# Reading a nanobody interface with a DUF2829 protein

The starting design is a 118-residue nanobody that sits against a largely helical face of its target, a DUF2829 domain-containing protein from Eubacteriales. All structures and binding outcomes here are computed, not measured.

Target: MWTLSTAHISRETDKWLIGQVKEPTEGLCVYKKTGGYFVYVPDDFDYEEMNLPEDIETIIAFAIGCGVDWICLDSDGPIENGFKTYEW

Starting design: QVKLEESGGGLVQAGGSLRLSCAASGRTSILFEMGWFRQTPGKERELVAAIQLILGDTHYADSVKGRFTISRDNAKSTVYLQMNSLKPEDTAVYYCAALFGRREYKYWGPGTQVTVSS

Here is the predicted structure of the unmutated complex.
């Protein structure tokens, strides 16, 4: 599981993630937790077919490349070098 | 959804230098890594250099180590291959390629010819 700060997502992407919790798309599962989210991304996830926000798309693409299928977005999570941060 | 376009190939004398460019366009946020491959007639395509697009980690074939340098400009979605101390055996078609996820290099440019004369 890869944990990183919610500072790496925009307010718009946070709203998008809330929508995914309620109505998950096929192959991508989003779970709400205190202070953020868990995101499950299997190896065969076809995010090219989805309209993903750019910031979460970059995070997911990197996770897939590193062989990680669980992402934890947490308000107390670390700031990761190389990823954009948003107003927080 | 991603397109790659190489430039900067050509004819150069041995010992000379060239700089190749590969511009990526389209949905480039899905890309994990970009690299350069080369191929001579009758041989398999070989990896020359690769760069991880987030962290900047690089990898080189032993045959080019110390002579070639891969770099990136993420603002332009472009990677470069600086080729120094060129040898006749570096003559090949050079292809830009991009990897998303852990899959094979999925996206390929049309290739650019590099010819090194003795």
């Amino acid at each position: 599981m890869w944990t990183l700060s919610t500072a790496h997502i925009s307010r718009e992407t946070d709203k998008w993630l809330i929508g995914q919790v309620k109505e998950p798309t096929e192959g991508l599962c989003v779970y709400k937790k205190t202070g953020g989210y868990f995101v499950y991304v299997p190896d065969d996830f076809d995010y090219e077919e989805m309209n993903l926000p750019e910031d979460i798309e970059t995070i997911i693409a990197f996770a897939i490349g590193c062989g990680v299928d669980w992402i934890c977005l947490d308000s107390d999570g670390p700031i990761e070098n190389g990823f954009k941060t948003y107003e927080w | 959804q991603v397109k790659l376009e190489e430039s900067g190939g050509g004819l150069v004398q041995a010992g000379g230098s060239l700089r190749l460019s590969c511009a990526a366009s389209g949905r480039t946020s899905i890309l994990f890594e970009m690299g350069w491959f080369r191929q001579t007639p009758g041989k398999e395509r070989e990896l020359v250099a690769a760069i991880q697009l987030i962290l900047g980690d690089t990898h080189y074939a032993d045959s080019v180590k110390g002579r070639f340098t891969i770099s990136r400009d993420n603002a332009k979605s472009t990677v470069y291959l600086q080729m120094n101390s060129l040898k006749p055996e570096d003559t090949a078609v050079y292809y830009c390629a991009a990897l998303f996820g852990r899959r094979e290099y999925k996206y390929w440019g049309p290739g650019t010819q590099v010819t090194v004369s003795s």

Numbering runs sequentially along each chain, not by an antibody scheme. The binder's CDR1 loop reaches from the target's Y47, E48 and E57 across to F62. CDR2 also meets the target's F62, while CDR3 lies near Y47, E48 and I64. Each trial makes one binder mutation in the reference, the best design up to that point.

## Trial 1: L to P at position 55

In CDR2, L55 rests against the target's F62. What does proline do here?

Prediction: Very harmful. No reliable bound arrangement emerges, perhaps because proline constrains the loop's backbone.

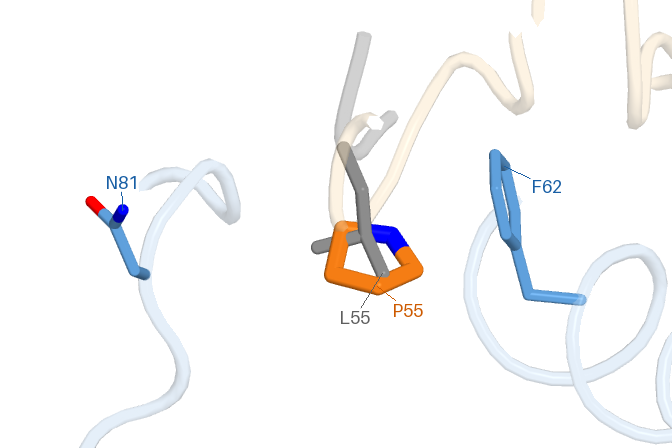
L to P at position 55 near the target's F62 and N81, with the old side chain gray, the new one orange and target residues blue. Throughout, dashed lines are the polar contacts of just the one model drawn; the text goes by what most predictions agree on, which may be fewer bonds.

## Trial 2: G to D at position 101

G101 in CDR3 grazes the target's Y47, A61, I64 and G65. How does aspartate fare?

Prediction: The mutation is harmful. D101 only brushes the target's Y47, and the binder's R102 loses contact with I64. A charged side chain probably suits this tight, mostly nonpolar spot poorly.

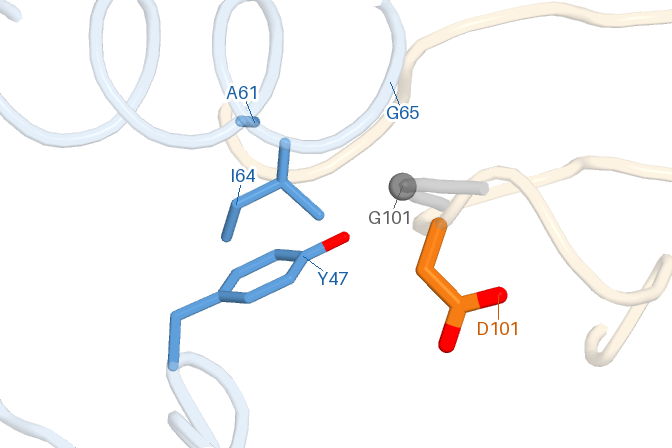
G to D at position 101, with the target's Y47, A61, I64 and G65.

## Trial 3: F to L at position 32

F32 in CDR1 lies against the target's F62, G65 and C66. What follows from a smaller hydrophobic residue?

Prediction: Leucine is very harmful, leaving the binder's placement uncertain. The flat ring may cover this helix surface in a way a branched chain cannot.

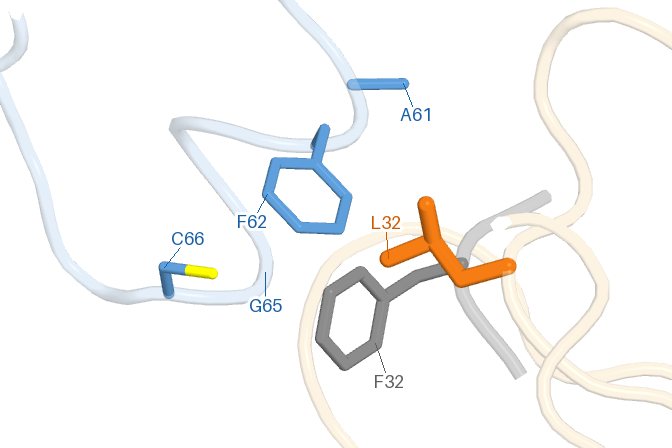
F to L at position 32, with the target's A61, F62, G65 and C66.

## Trial 4: I to Y at position 30

I30 in CDR1 touches the target's Y47, E48 and E57, and its backbone hydrogen-bonds to Y47. How does tyrosine compare?

Prediction: It is harmful. Y30 keeps only the contact with the target's E57, despite new hydrogen bonds from the binder's S29 and R102. The bulky ring probably displaces the loop.

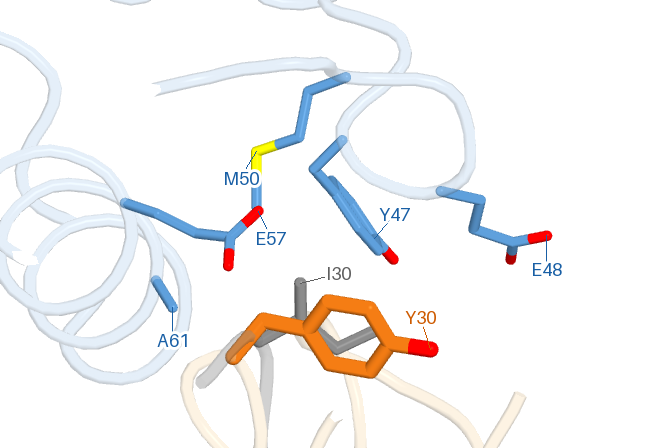
I to Y at position 30, with the target's Y47, E48, M50, E57 and A61.

## Trial 5: F to L at position 100

F100 in CDR3 leans on the target's Y47 and E48. What happens with leucine?

Prediction: The mutation is helpful and enters the reference. L100 hardly reaches either residue, but the backbone of the binder's G101 gains a hydrogen bond to Y47. Removing the ring may let the loop settle closer.

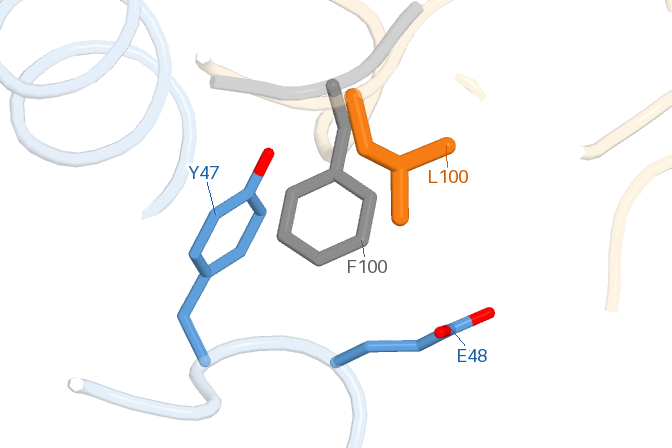
F to L at position 100, with the target's Y47 and E48.

## Trial 6: G to H at position 101

G101 now has that backbone hydrogen bond to the target's Y47. What does histidine do?

Prediction: Very harmful. H101 hydrogen-bonds to the target's Y47 and touches Y47 and I64, but the binder's S29 loses packing against E57. As with aspartate, a side chain here may cost more in crowding or backbone strain than it returns.

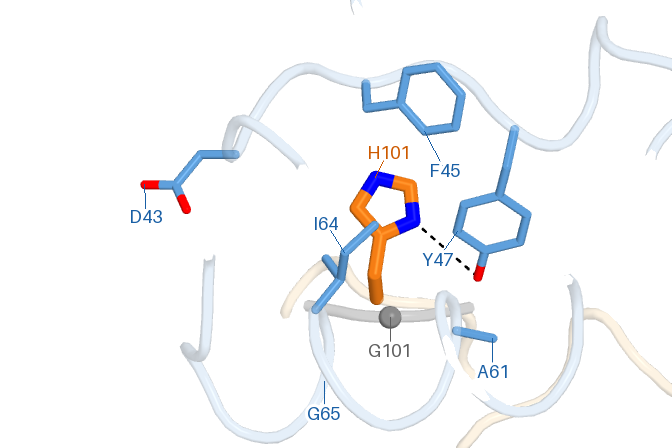
G to H at position 101, with the target's D43, F45, Y47, A61, I64 and G65.

## Trial 7: F to W at position 32

F32 still covers the target's F62, G65 and C66. How does a larger aromatic ring fare?

Prediction: Tryptophan is very harmful and yields no dependable complex. Since leucine also fares badly, the site seems to need phenylalanine's particular size and shape.

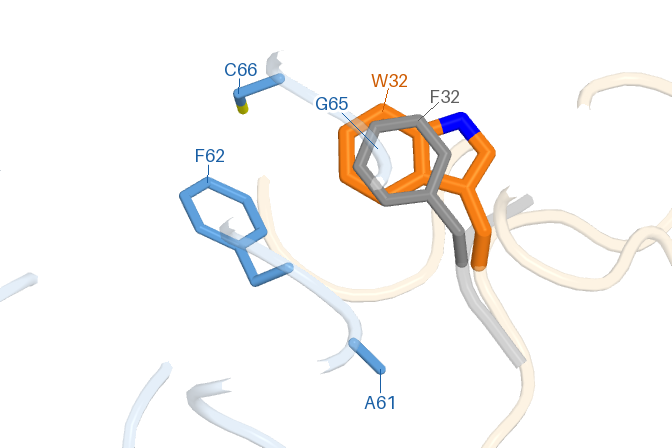
F to W at position 32, with the target's A61, F62, G65 and C66.

## Trial 8: I to L at position 30

I30 sits against the target's Y47, E48 and E57, with a backbone hydrogen bond to Y47. What does its isomer do?

Prediction: Leucine is helpful, and the reference adopts it. Those contacts remain, and the binder's S29 now also touches the target's E54. Branching farther from the backbone may seat the loop better.

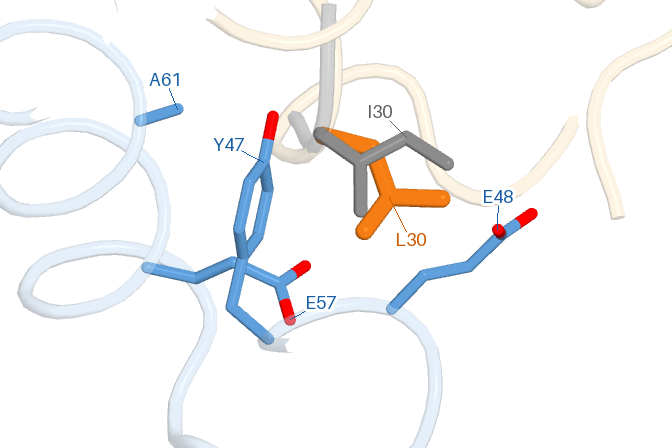
I to L at position 30, with the target's Y47, E48, E57 and A61.

## Trial 9: L to Y at position 30

L30 holds those same contacts with the target's Y47, E48 and E57. How does tyrosine fare against this reference?

Prediction: The change is very harmful. Y30 keeps them, but the binder's R27 loses packing against E48, as S29 does against E57. Again the ring seems to disturb the loop.

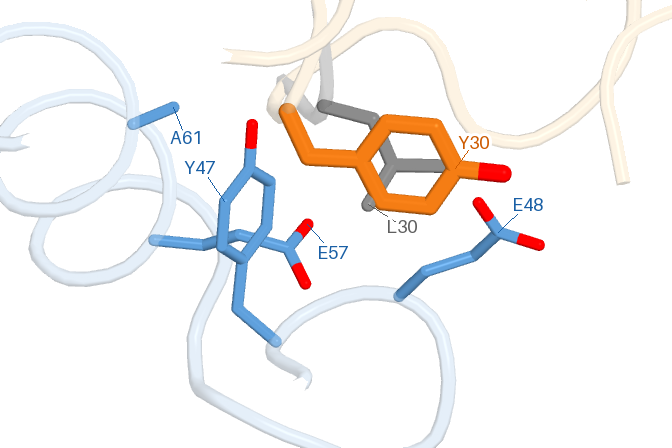
L to Y at position 30, with the target's Y47, E48, E57 and A61.

## Trial 10: L to R at position 30

Besides the target's Y47, L30 touches the acidic E48 and E57. What does a positive charge do?

Prediction: Arginine is very harmful. R30 forms a salt bridge with the target's E57, but the binder's R27 rearranges, losing its hydrogen bonds to the Y47 and E48 backbones. The long side chain probably crowds its neighbour.

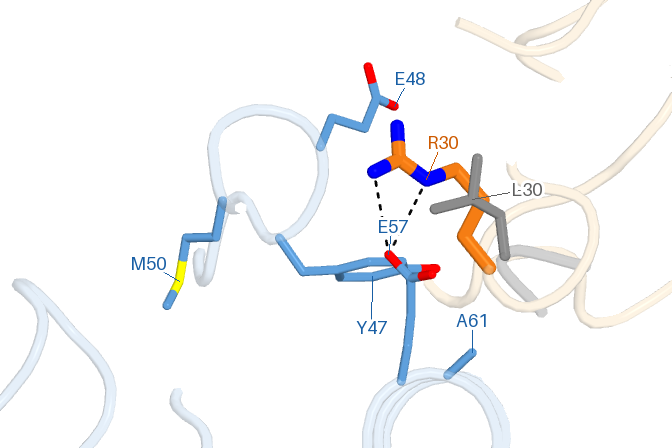
L to R at position 30, with the target's Y47, E48, M50, E57 and A61.

## Trial 11: S to R at position 29

S29 in CDR1 touches the target's E54 and hydrogen-bonds to E57. What follows from arginine?

Prediction: Very harmful, although R29 forms salt bridges with both glutamates. Serine's hydrogen bond goes, and the binder's K106 loses packing against the target's E48. A small polar residue may fit better, but the contacts do not explain so large a penalty.

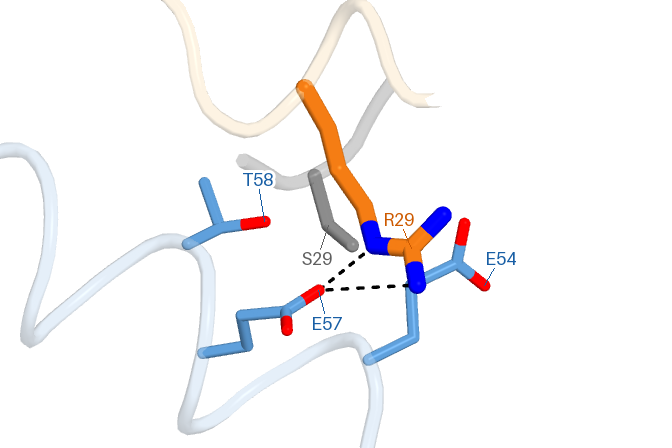
S to R at position 29, with the target's E54, E57 and T58.

## Trial 12: R to K at position 102

R102 in CDR3 now only skims the target's I64. How does lysine compare?

Prediction: The swap is harmless but brings no gain, so the reference keeps arginine. K102 forms a salt bridge with the target's D46, which may be too exposed to water to matter much.

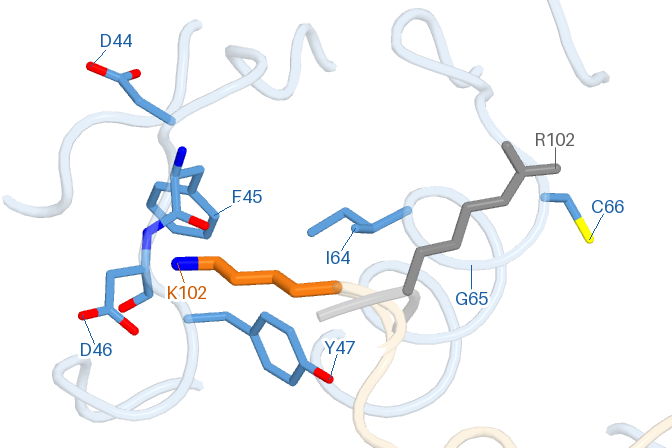
R to K at position 102, with the target's D44, F45, D46, Y47, I64, G65 and C66.

## Trial 13: L to R at position 55

L55 still rests against the target's F62. What does arginine do here?

Prediction: It is helpful and joins the reference. R55 keeps the contact with the target's F62 and adds packing and a salt bridge with E80. Its hydrocarbon stem probably stands in for leucine while its tip reaches the acid.

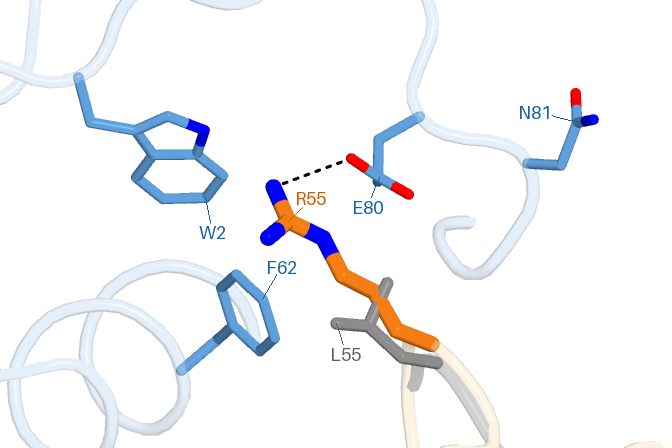
L to R at position 55, with the target's W2, F62, E80 and N81.

## Trial 14: R to T at position 27

R27 in CDR1 hydrogen-bonds to the backbone of the target's Y47, E48 and M50, touches E48 and forms a salt bridge with E57. How does threonine fare?

Prediction: The mutation is very harmful, and the binder finds no convincing position. Threonine, short and uncharged, presumably cannot replace this network.

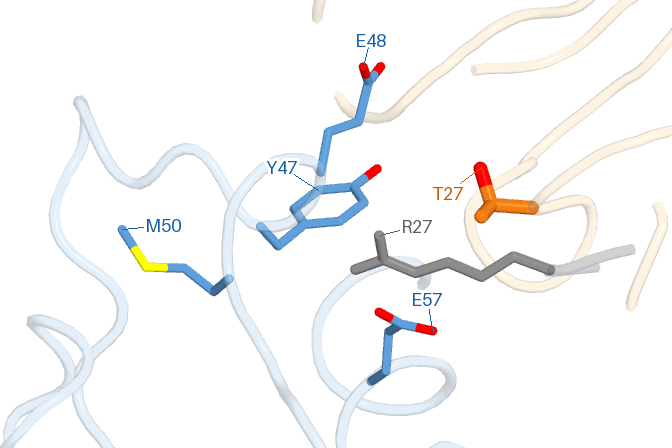
R to T at position 27, with the target's Y47, E48, M50 and E57.

## Trial 15: R to K at position 27

R27 links the target's E57 with the backbone of Y47, E48 and M50. What happens with the same charge on lysine?

Prediction: Lysine is very harmful. K27 keeps the salt bridge with the target's E57 but loses the backbone hydrogen bonds. Charge alone seems insufficient: arginine's broad guanidinium group can serve several acceptors at once.

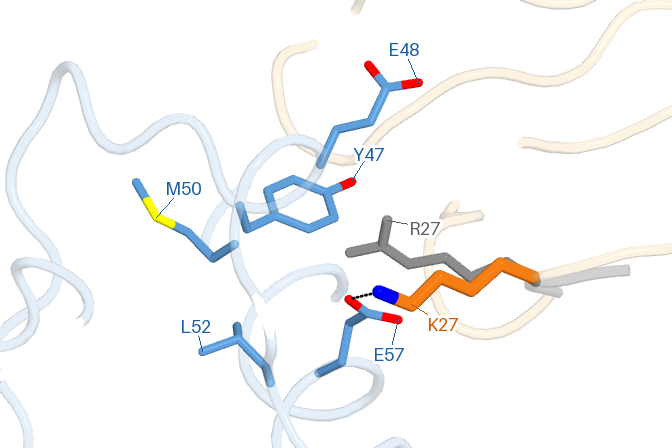
R to K at position 27, with the target's Y47, E48, M50, L52 and E57.

## Trial 16: I to W at position 54

I54 in CDR2 nestles against the target's F62, G82 and F83. What does tryptophan do?

Prediction: Very harmful. W54 reaches the target's T58 but leaves G82, and the binder's R55 loses packing against E80. The larger side chain probably shifts the loop.

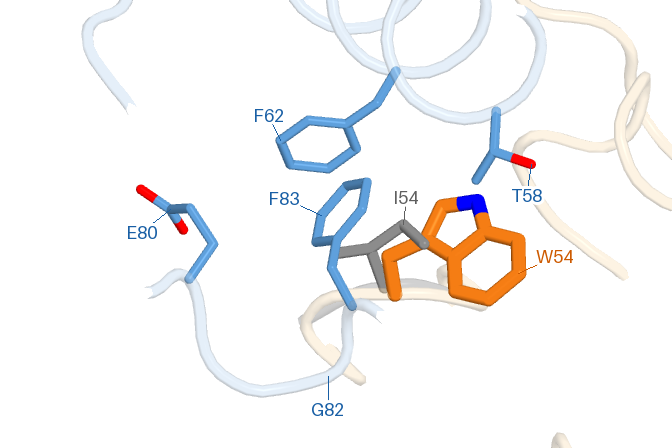
I to W at position 54, with the target's T58, F62, E80, G82 and F83.

## Trial 17: I to P at position 54

I54 remains against the target's F62, G82 and F83. How does proline compare?

Prediction: Proline is very harmful. The contact with the target's G82 again disappears, as does the packing of the binder's R55 against E80. Isoleucine's shape seems to both fill the site and position its neighbour.

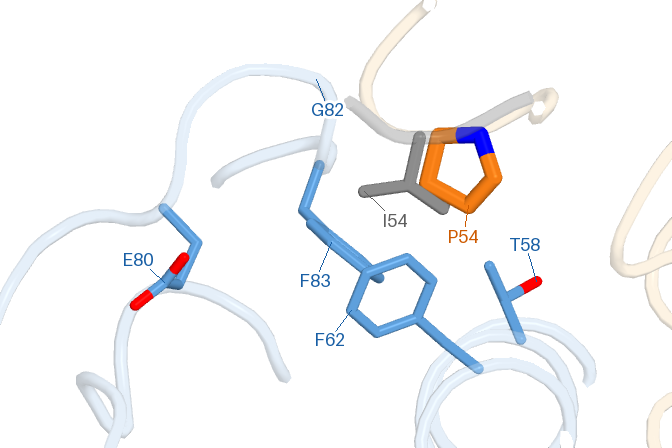
I to P at position 54, with the target's T58, F62, E80, G82 and F83.

## The final design

The best design carries F to L at position 100, I to L at position 30 and L to R at position 55. It is predicted to bind far better than the start, with a confidently modelled interface.

Final design: QVKLEESGGGLVQAGGSLRLSCAASGRTSLLFEMGWFRQTPGKERELVAAIQLIRGDTHYADSVKGRFTISRDNAKSTVYLQMNSLKPEDTAVYYCAALLGRREYKYWGPGTQVTVSS

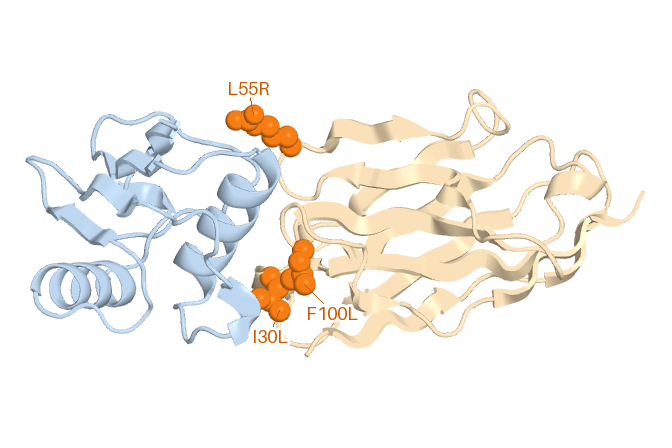
The whole final complex, with the target pale blue, the binder pale orange and side chains that differ from the start as orange spheres.

## What this target wants

Around the target's Y47, E48 and E57, the predictions favor a binder with arginine at 27 for backbone hydrogen bonds, a small serine at 29 and leucine at 30. Leucine at 100 and glycine at 101 appear to let CDR3 hydrogen-bond to Y47. The binder's K106 and Y107 engage E48 but are untested, and position 102 accepts arginine or lysine.

Around the target's F62, they favor phenylalanine at binder position 32, isoleucine at 54 and arginine at 55, which also reaches E80.

They argue against proline at 54 or 55, large rings at 30 or 54, resizing 32, and adding a side chain at 101. Although the target is acidic, arginine at 29 or 30 is predicted to harm binding despite new salt bridges. Added charge seems to help only where the existing fit survives.